The starting design is a 70-residue helical minibinder that lays its second and third helices across strands and loops of the target, a bacterial DNA ligase D 3'-phosphoesterase domain-containing protein.

Target: MRAYVLHKHKADKAGLHYDFRYERNGKLYSWALPKGMPPIGEKRLAIYTEPHSMEWKNFEGKIPKGEYGAGEVEIYDKGNLEIIEEKPSEKITFILNGRRYEGKYSLVRLDKEKWLMIKSSK

Starting design: NPPPELATPEEVEEMKEKLREKVAKSGSVEDAIKYFSNQLDKYAERLTLNDMRDIFDVLMEALEEKFGWN

Predicted starting complex, target first:
């Protein structure tokens, strides 16, 4: 079981988005989701960003003006995930067990930092 | 140097229209995706996450229409 957190980020510059993060090898690997977690049948853009330290697992608060990602961050969901397939530069399939979101999801790389996230019907 | 000016709504709409046209003429999903990625790179910091989301949604709609992709 891996740690999972979904941050709701009201960024001063980038606007409202969600950051999906999961634990791998002591870091939180992260994707920005402008529309948040997808419902079944919809593919949503996921922008891969630099991994964060594990301290971010419980972080909520204000990121000051002038810093990268300035704005307000809250924990929108958290829990665990079970890895089904983990090809970190291609595709990651997992079963999510959050307070708000659950079920089978995949992150699929399209090109460079542009990925998509899908939720399986199964 | 001052930060680059964000793309105007008209520029974003033009990107969407050109993307629809490109997908309609593309022979494969892979070519359409590469075009999409290159267009986002061309504008880079001039696009907000919301702009990228909107352009991505057009790509998804067009791929489904042309190729039944999904």
């Amino acid at each position: 079981m891996r740690a999972y957190v979904l941050h709701k980020h009201k960024a001063d510059k980038a606007g409202l988005h969600y950051d999906f993060r999961y634990e791998r090898n002591g870091k939180l690997y992260s994707w920005a989701l402008p529309k948040g977690m997808p419902p079944i049948g919809e593919k949503r853009l996921a922008i891969y960003t630099e991994p964060h330290s594990m301290e971010w697992k419980n972080f909520e608060g204000k990121i000051p003006k002038g810093e990268y990602g300035a704005g307000e961050v809250e924990i929108y969901d958290k829990g665990n995930l079970e890895i089904i397939e983990e090809k970190p530069s291609e595709k990651i399939t997992f079963i999510l067990n959050g307070r708000r979101y659950e079920g089978k999801y995949s992150l699929v790389r399209l090109d460079k930092e542009k990925w998509l996230m899908i939720k399986s019907s199964k | 140097n001052p930060p680059p000016e964000l793309a105007t709504p008209e520029e974003v709409e033009e990107m969407k229209e050109k993307l629809r046209e490109k997908v309609a003429k593309s022979g494969s999903v892979e070519d359409a995706i590469k075009y999409f990625s290159n267009q986002l790179d061309k504008y880079a910091e001039r696009l907000t996450l919301n702009d990228m989301r909107d352009i991505f949604d057009v790509l998804m709609e067009a791929l489904e229409e042309k190729f039944g992709w999904n």

From helix 2, Ile33 rests on target Leu110, while Lys34, Ser37 and Asp41 make polar contacts along the target's Asp111 to Lys114 turn. Helix 3 sets Leu49 against target His17 and Pro34, puts Phe56 on the strands, and pairs Asp57 with target Lys35. All structures here are predicted, and the binding outcomes are computed from their interfaces, not measured.

The first mutant, N50V, replaces a helix 3 asparagine that only grazes target Leu16. The calculation favors it, and it becomes the working design. Val50 makes no lasting target contact, so the contacts do not explain the gain.

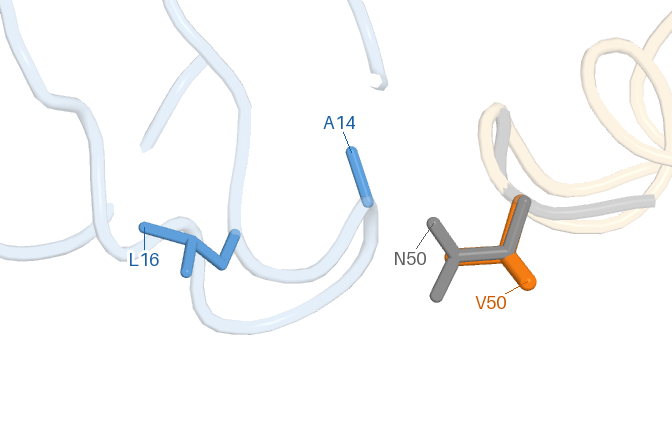
N50V near target Ala14 and Leu16, with the old side chain in gray, the new one in orange and target residues in blue. Dashes in these pictures mark polar contacts in a single prediction; the text follows the consensus of the predictions, so the two can differ.

I33E puts a carboxylate where the helix 2 isoleucine meets target Leu110. It is predicted to weaken binding greatly. Glu33 still reaches the leucine, but binder Ser37 loses its backbone hydrogen bond to target Lys114, and binder Phe56 and Met60 leave target Lys43. A charge probably suits this greasy spot poorly and shifts both helices.

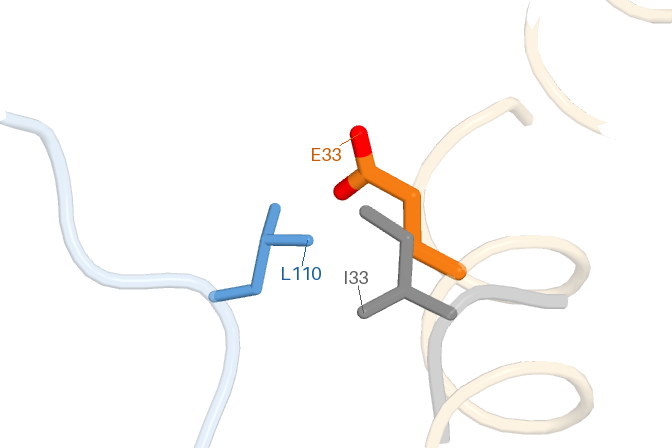
I33E beside target Leu110.

D57Y exchanges the helix 3 aspartate that pairs with target Lys35 for tyrosine. The predicted effect is strongly negative. The binder can no longer be placed reliably, plausibly because a neutral ring cannot replace the salt bridge.

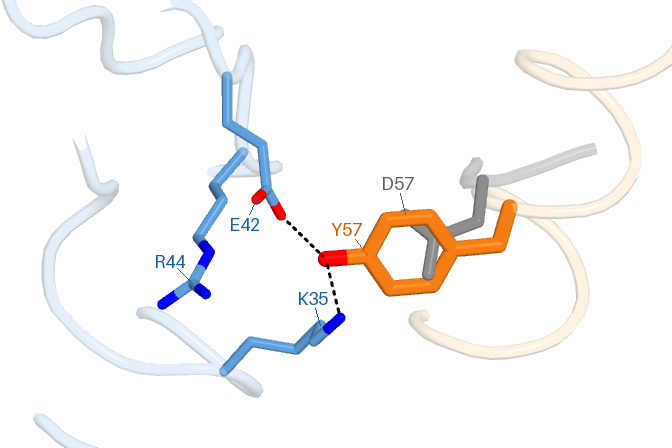
D57Y with target Lys35, Glu42 and Arg44.

F56L shrinks the helix 3 side chain lying across target Lys43, Arg44, Leu45 and Leu116. The calculation heavily disfavors this swap and finds no convincing arrangement for the complex. Leucine is hydrophobic too, but probably cannot cover the patch as a broad, flat ring does.

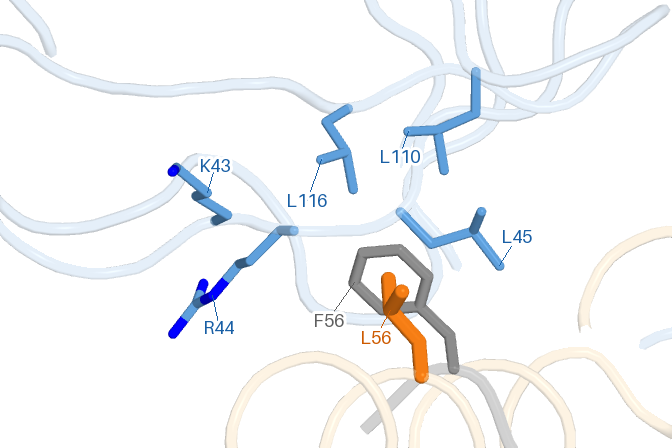
F56L among target Lys43, Arg44, Leu45, Leu110 and Leu116.

D57M offers target Lys35 a flexible methionine in place of its aspartate partner. Binding is predicted to diminish sharply, with no dependable docking. Since a slender chain fares like the bulky tyrosine, the missing charge is a likelier cause than size.

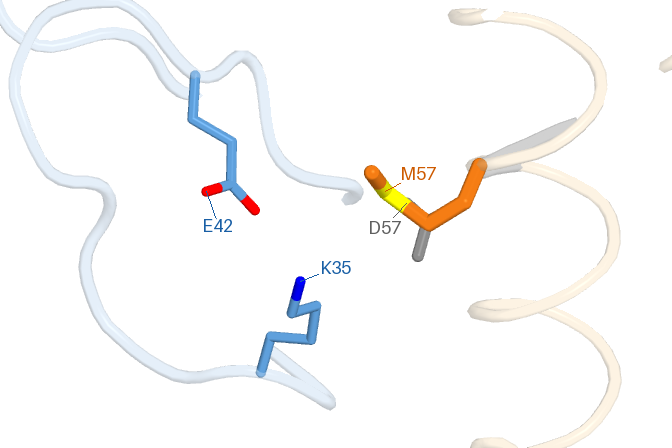
D57M near target Lys35 and Glu42.

F36E changes a helix 2 phenylalanine that just brushes target Lys114. It is predicted to be very damaging, and the binder's position becomes uncertain. So slight a contact hardly explains this; the ring may instead support the binder's own core, where a charge would be costly.

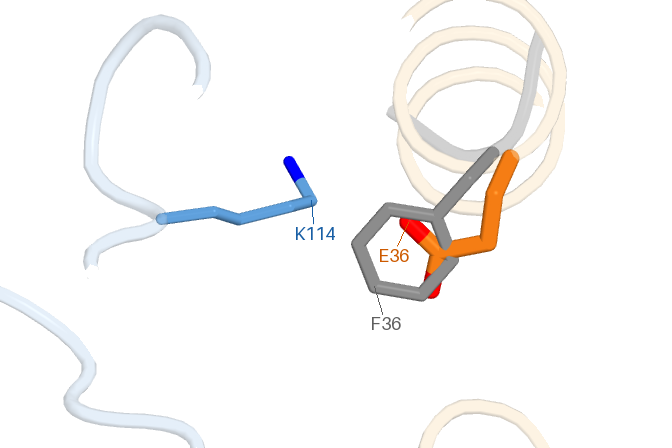
F36E beside target Lys114.

I33V+L49I+D57H alters three contacts: Ile33 with target Leu110, Leu49 with target Ala14, His17 and Pro34, and Asp57 with target Lys35. The set is strongly disfavored by the calculation and yields no trustworthy complex. Losing the salt bridge could be enough, though the swaps cannot be separated.

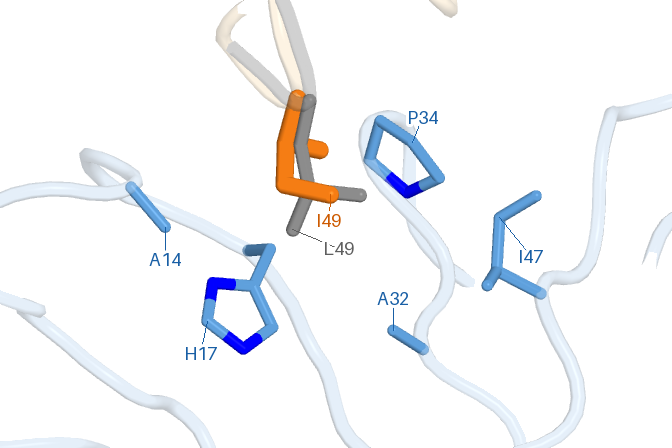
L49I overlaid on the working design's pose, with target Ala14, His17, Ala32, Pro34 and Ile47.

L49N brings an amide to the helix 3 position nestled against target Ala14, His17 and Pro34. It is predicted to weaken binding severely, and no clear binding mode emerges. Asparagine resembles leucine in shape, which suggests that this patch needs a nonpolar partner.

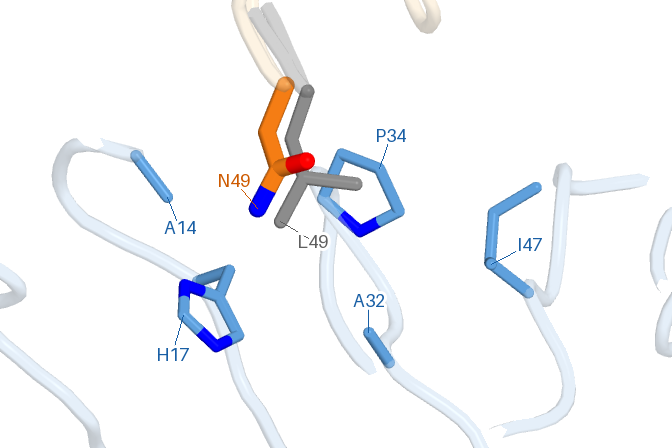
L49N overlaid on the working design's pose, near target Ala14, His17 and Pro34.

I33L moves the branch point of the side chain resting on target Leu110. The predicted effect is large and negative. Leu33 scarcely reaches that residue, and binder Ser37 loses its hydrogen bonds to target Lys114 and its packing against target Asp111. On helix 3, Leu49 gains contact with target Ala32 and Ile47, and Met52 with the same isoleucine. The binder seems to settle differently, so shape probably matters at position 33 as well as hydrophobicity.

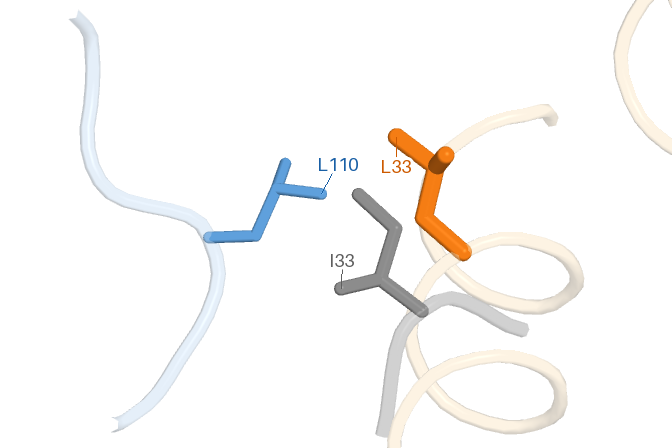
I33L next to target Leu110.

In N38H+D41P+L49F, the outgoing Asn38 has no regular partner, Asp41 forms salt bridges with target Lys112 and Lys114 while close to target Glu113, and Leu49 meets target Ala14, His17 and Pro34. The combination is predicted to be highly damaging, leaving the docking unresolved. Proline removes the charge and may distort helix 2, and phenylalanine may crowd its site, but neither is tested alone.

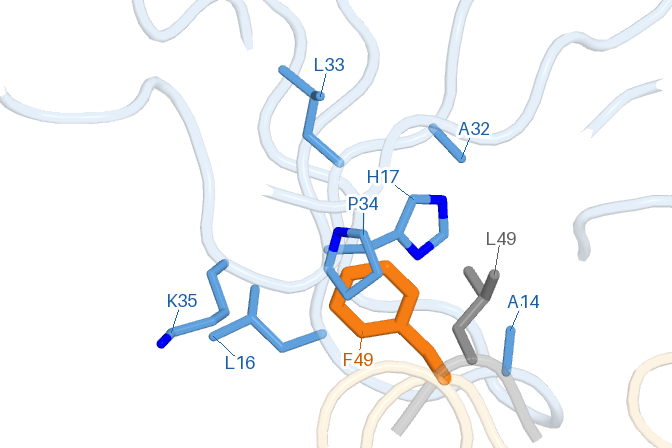
L49F overlaid on the working design's pose, with target residues including Ala14, His17 and Pro34.

K34Y+M52F+F56Y replaces the lysine paired with target Asp111, a methionine skimming target Leu45 and Ile47, and the phenylalanine on the strands. The calculation disfavors it by a wide margin and cannot seat the binder with confidence. A lost salt bridge, extra bulk or a buried hydroxyl could each contribute.

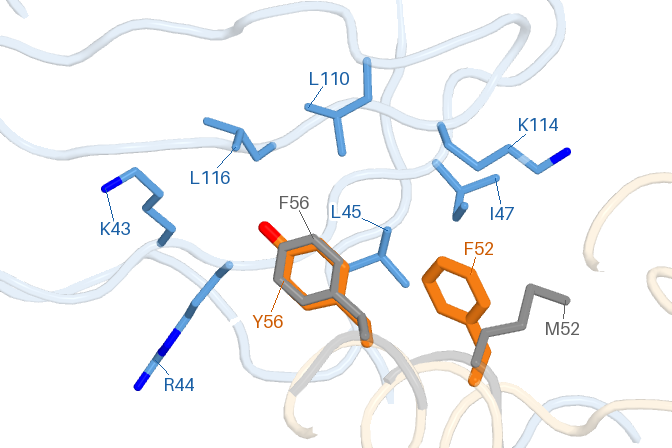
F56Y and M52F overlaid on the working design's pose, near target Leu45, Ile47, Leu110 and Leu116.

A62L enlarges a helix 3 alanine that has no stable contact with the target. It is predicted to strengthen binding and joins N50V in the working design. Leu62 does not engage the target either, so any benefit is presumably indirect, perhaps through packing within the binder.

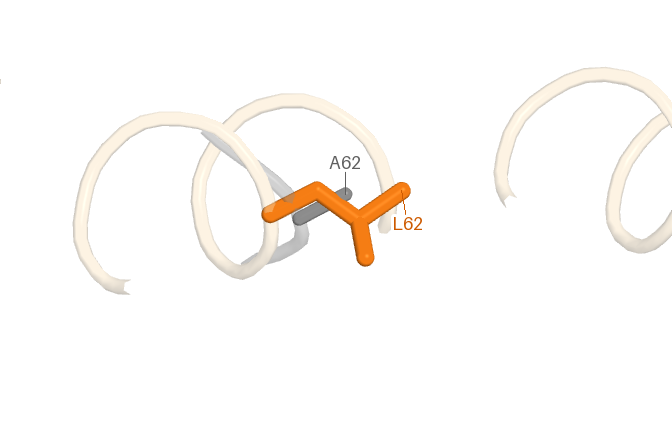
A62L, with no target residue close enough to draw.

K18E reverses a charge on helix 1, away from the interface. Predicted binding is essentially unchanged, and the swap is not kept. Glu18 also finds no target partner, which probably explains the indifference.

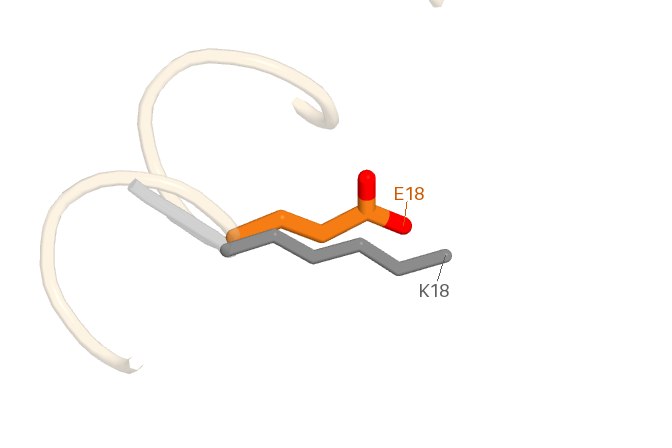
K18E, with no target residue within drawing range.

R53Q neutralizes the helix 3 arginine lying against target Pro34 and Lys35. It is predicted to be tolerated, with no clear gain, so the working design retains arginine. Gln53 keeps both contacts and adds a hydrogen bond to the backbone of target Leu45. The positive charge appears dispensable.

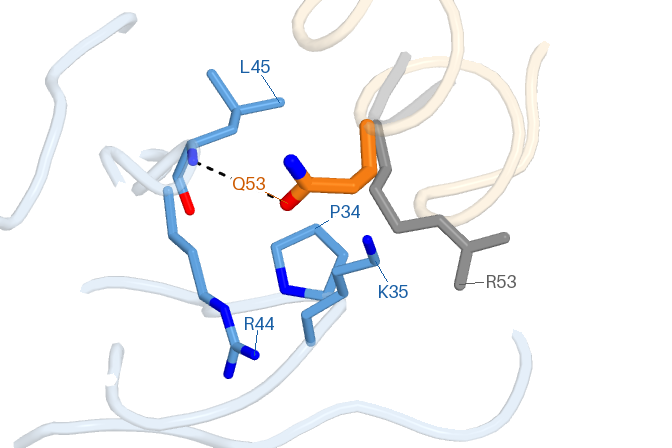
R53Q with target Pro34, Lys35, Arg44 and Leu45.

R53I+F56Y+D57S changes one face of helix 3, covering the arginine on target Pro34 and Lys35, the ring on the strands and the salt bridge to target Lys35. Predicted binding diminishes steeply, and no credible placement remains. Removing binder Asp57 is again a suspect, though the other swaps may share the blame.

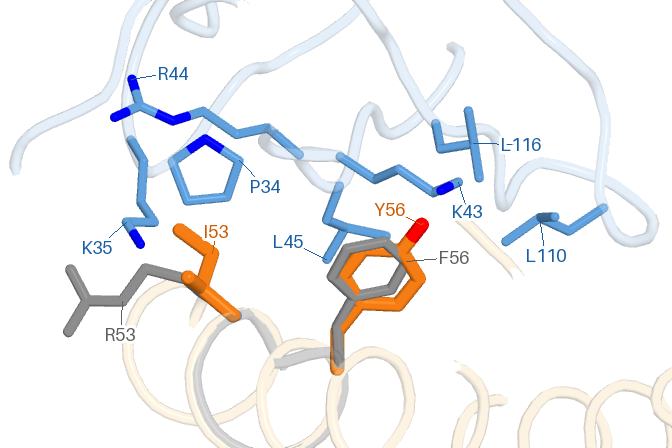
F56Y and R53I overlaid on the working design's pose, near target Pro34, Lys35, Leu45 and Leu116.

N38D adds a charge at a helix 2 position with no consistent target contact. The predicted effect is about neutral, and Asn38 stays. Asp38 comes near the like-charged target Asp111, a repulsion that solvent or nearby target Lys112 may soften.

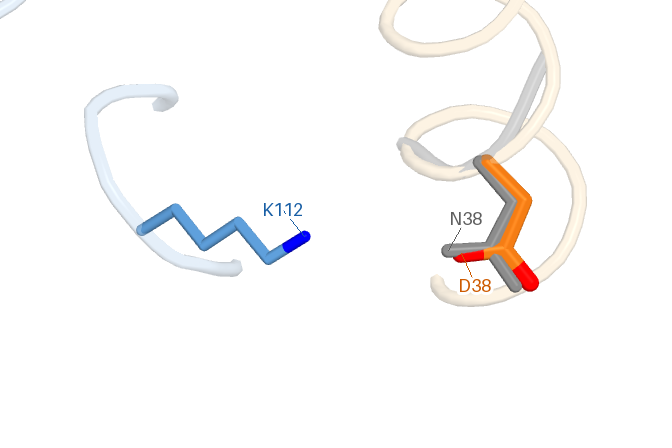
N38D near target Lys112.

R53L substitutes leucine for the arginine on target Pro34 and Lys35. This is predicted to weaken binding greatly. Leu53 holds both contacts, but the salt bridge from binder Asp57 to target Lys35 disappears. Given that glutamine is tolerated, the likely trouble is a branched, nonpolar neighbor disturbing that ion pair.

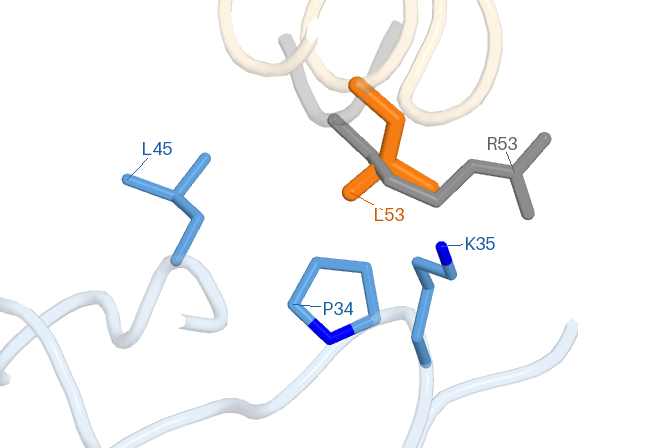
R53L with target Pro34, Lys35 and Leu45.

S26M+V50Q+R53Q changes a loop serine and the helix 3 valine, neither in regular contact with the target, along with the arginine on target Pro34 and Lys35. The mutant is predicted to boost binding and becomes the working design. Met26 makes no sustained contact, Gln50 lightly touches target Pro34 and Lys35, and Gln53 lies against both while hydrogen bonding to the backbone of target Leu45. R53Q alone is neutral, so the gain seems to need at least one of its companions.

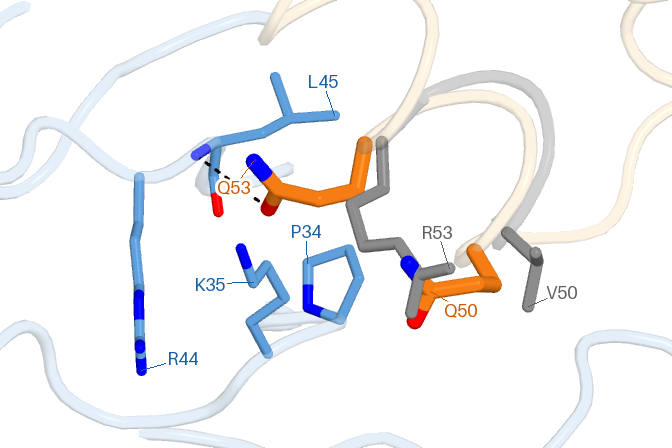
R53Q and V50Q with target Pro34, Lys35, Arg44 and Leu45.

The best design overall is therefore S26M+N50Q+R53Q+A62L relative to the start. The calculation favors it greatly over the starting design and models its interface with confidence.

Final design: NPPPELATPEEVEEMKEKLREKVAKMGSVEDAIKYFSNQLDKYAERLTLQDMQDIFDVLMELLEEKFGWN

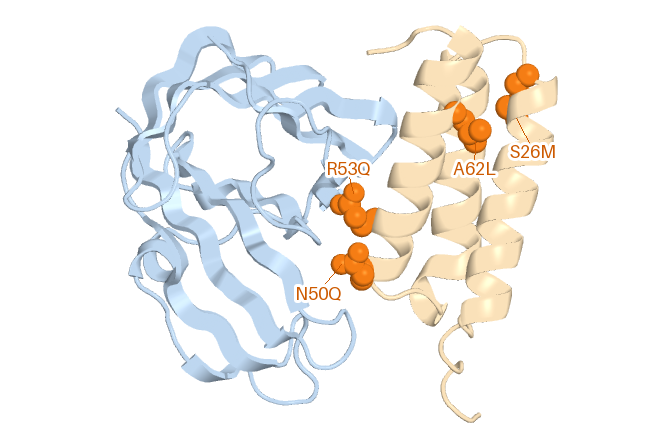
The final complex, with the target in pale blue, the binder in pale orange and side chains that differ from the start as orange spheres.

Against this target, the predictions favor three hydrophobic anchors on the binder: isoleucine at 33 for target Leu110, leucine at 49 for target Ala14, His17 and Pro34, and phenylalanine at 56 for the strands around target Leu45 and Leu116. They also favor aspartate at 57 facing target Lys35, a long polar side chain such as glutamine or arginine at 53, and keeping binder Phe36. Binder Lys34, Ser37 and Asp41 complement the target's Asp111 to Lys114 turn, although no single swap tests them.

The changes to avoid, by these predictions, are making an anchor polar, smaller or differently branched, removing the charge at 57, and putting leucine at 53. Every predicted gain leaves the anchors and salt bridges intact and includes a swap at the rim of the interface or beyond it.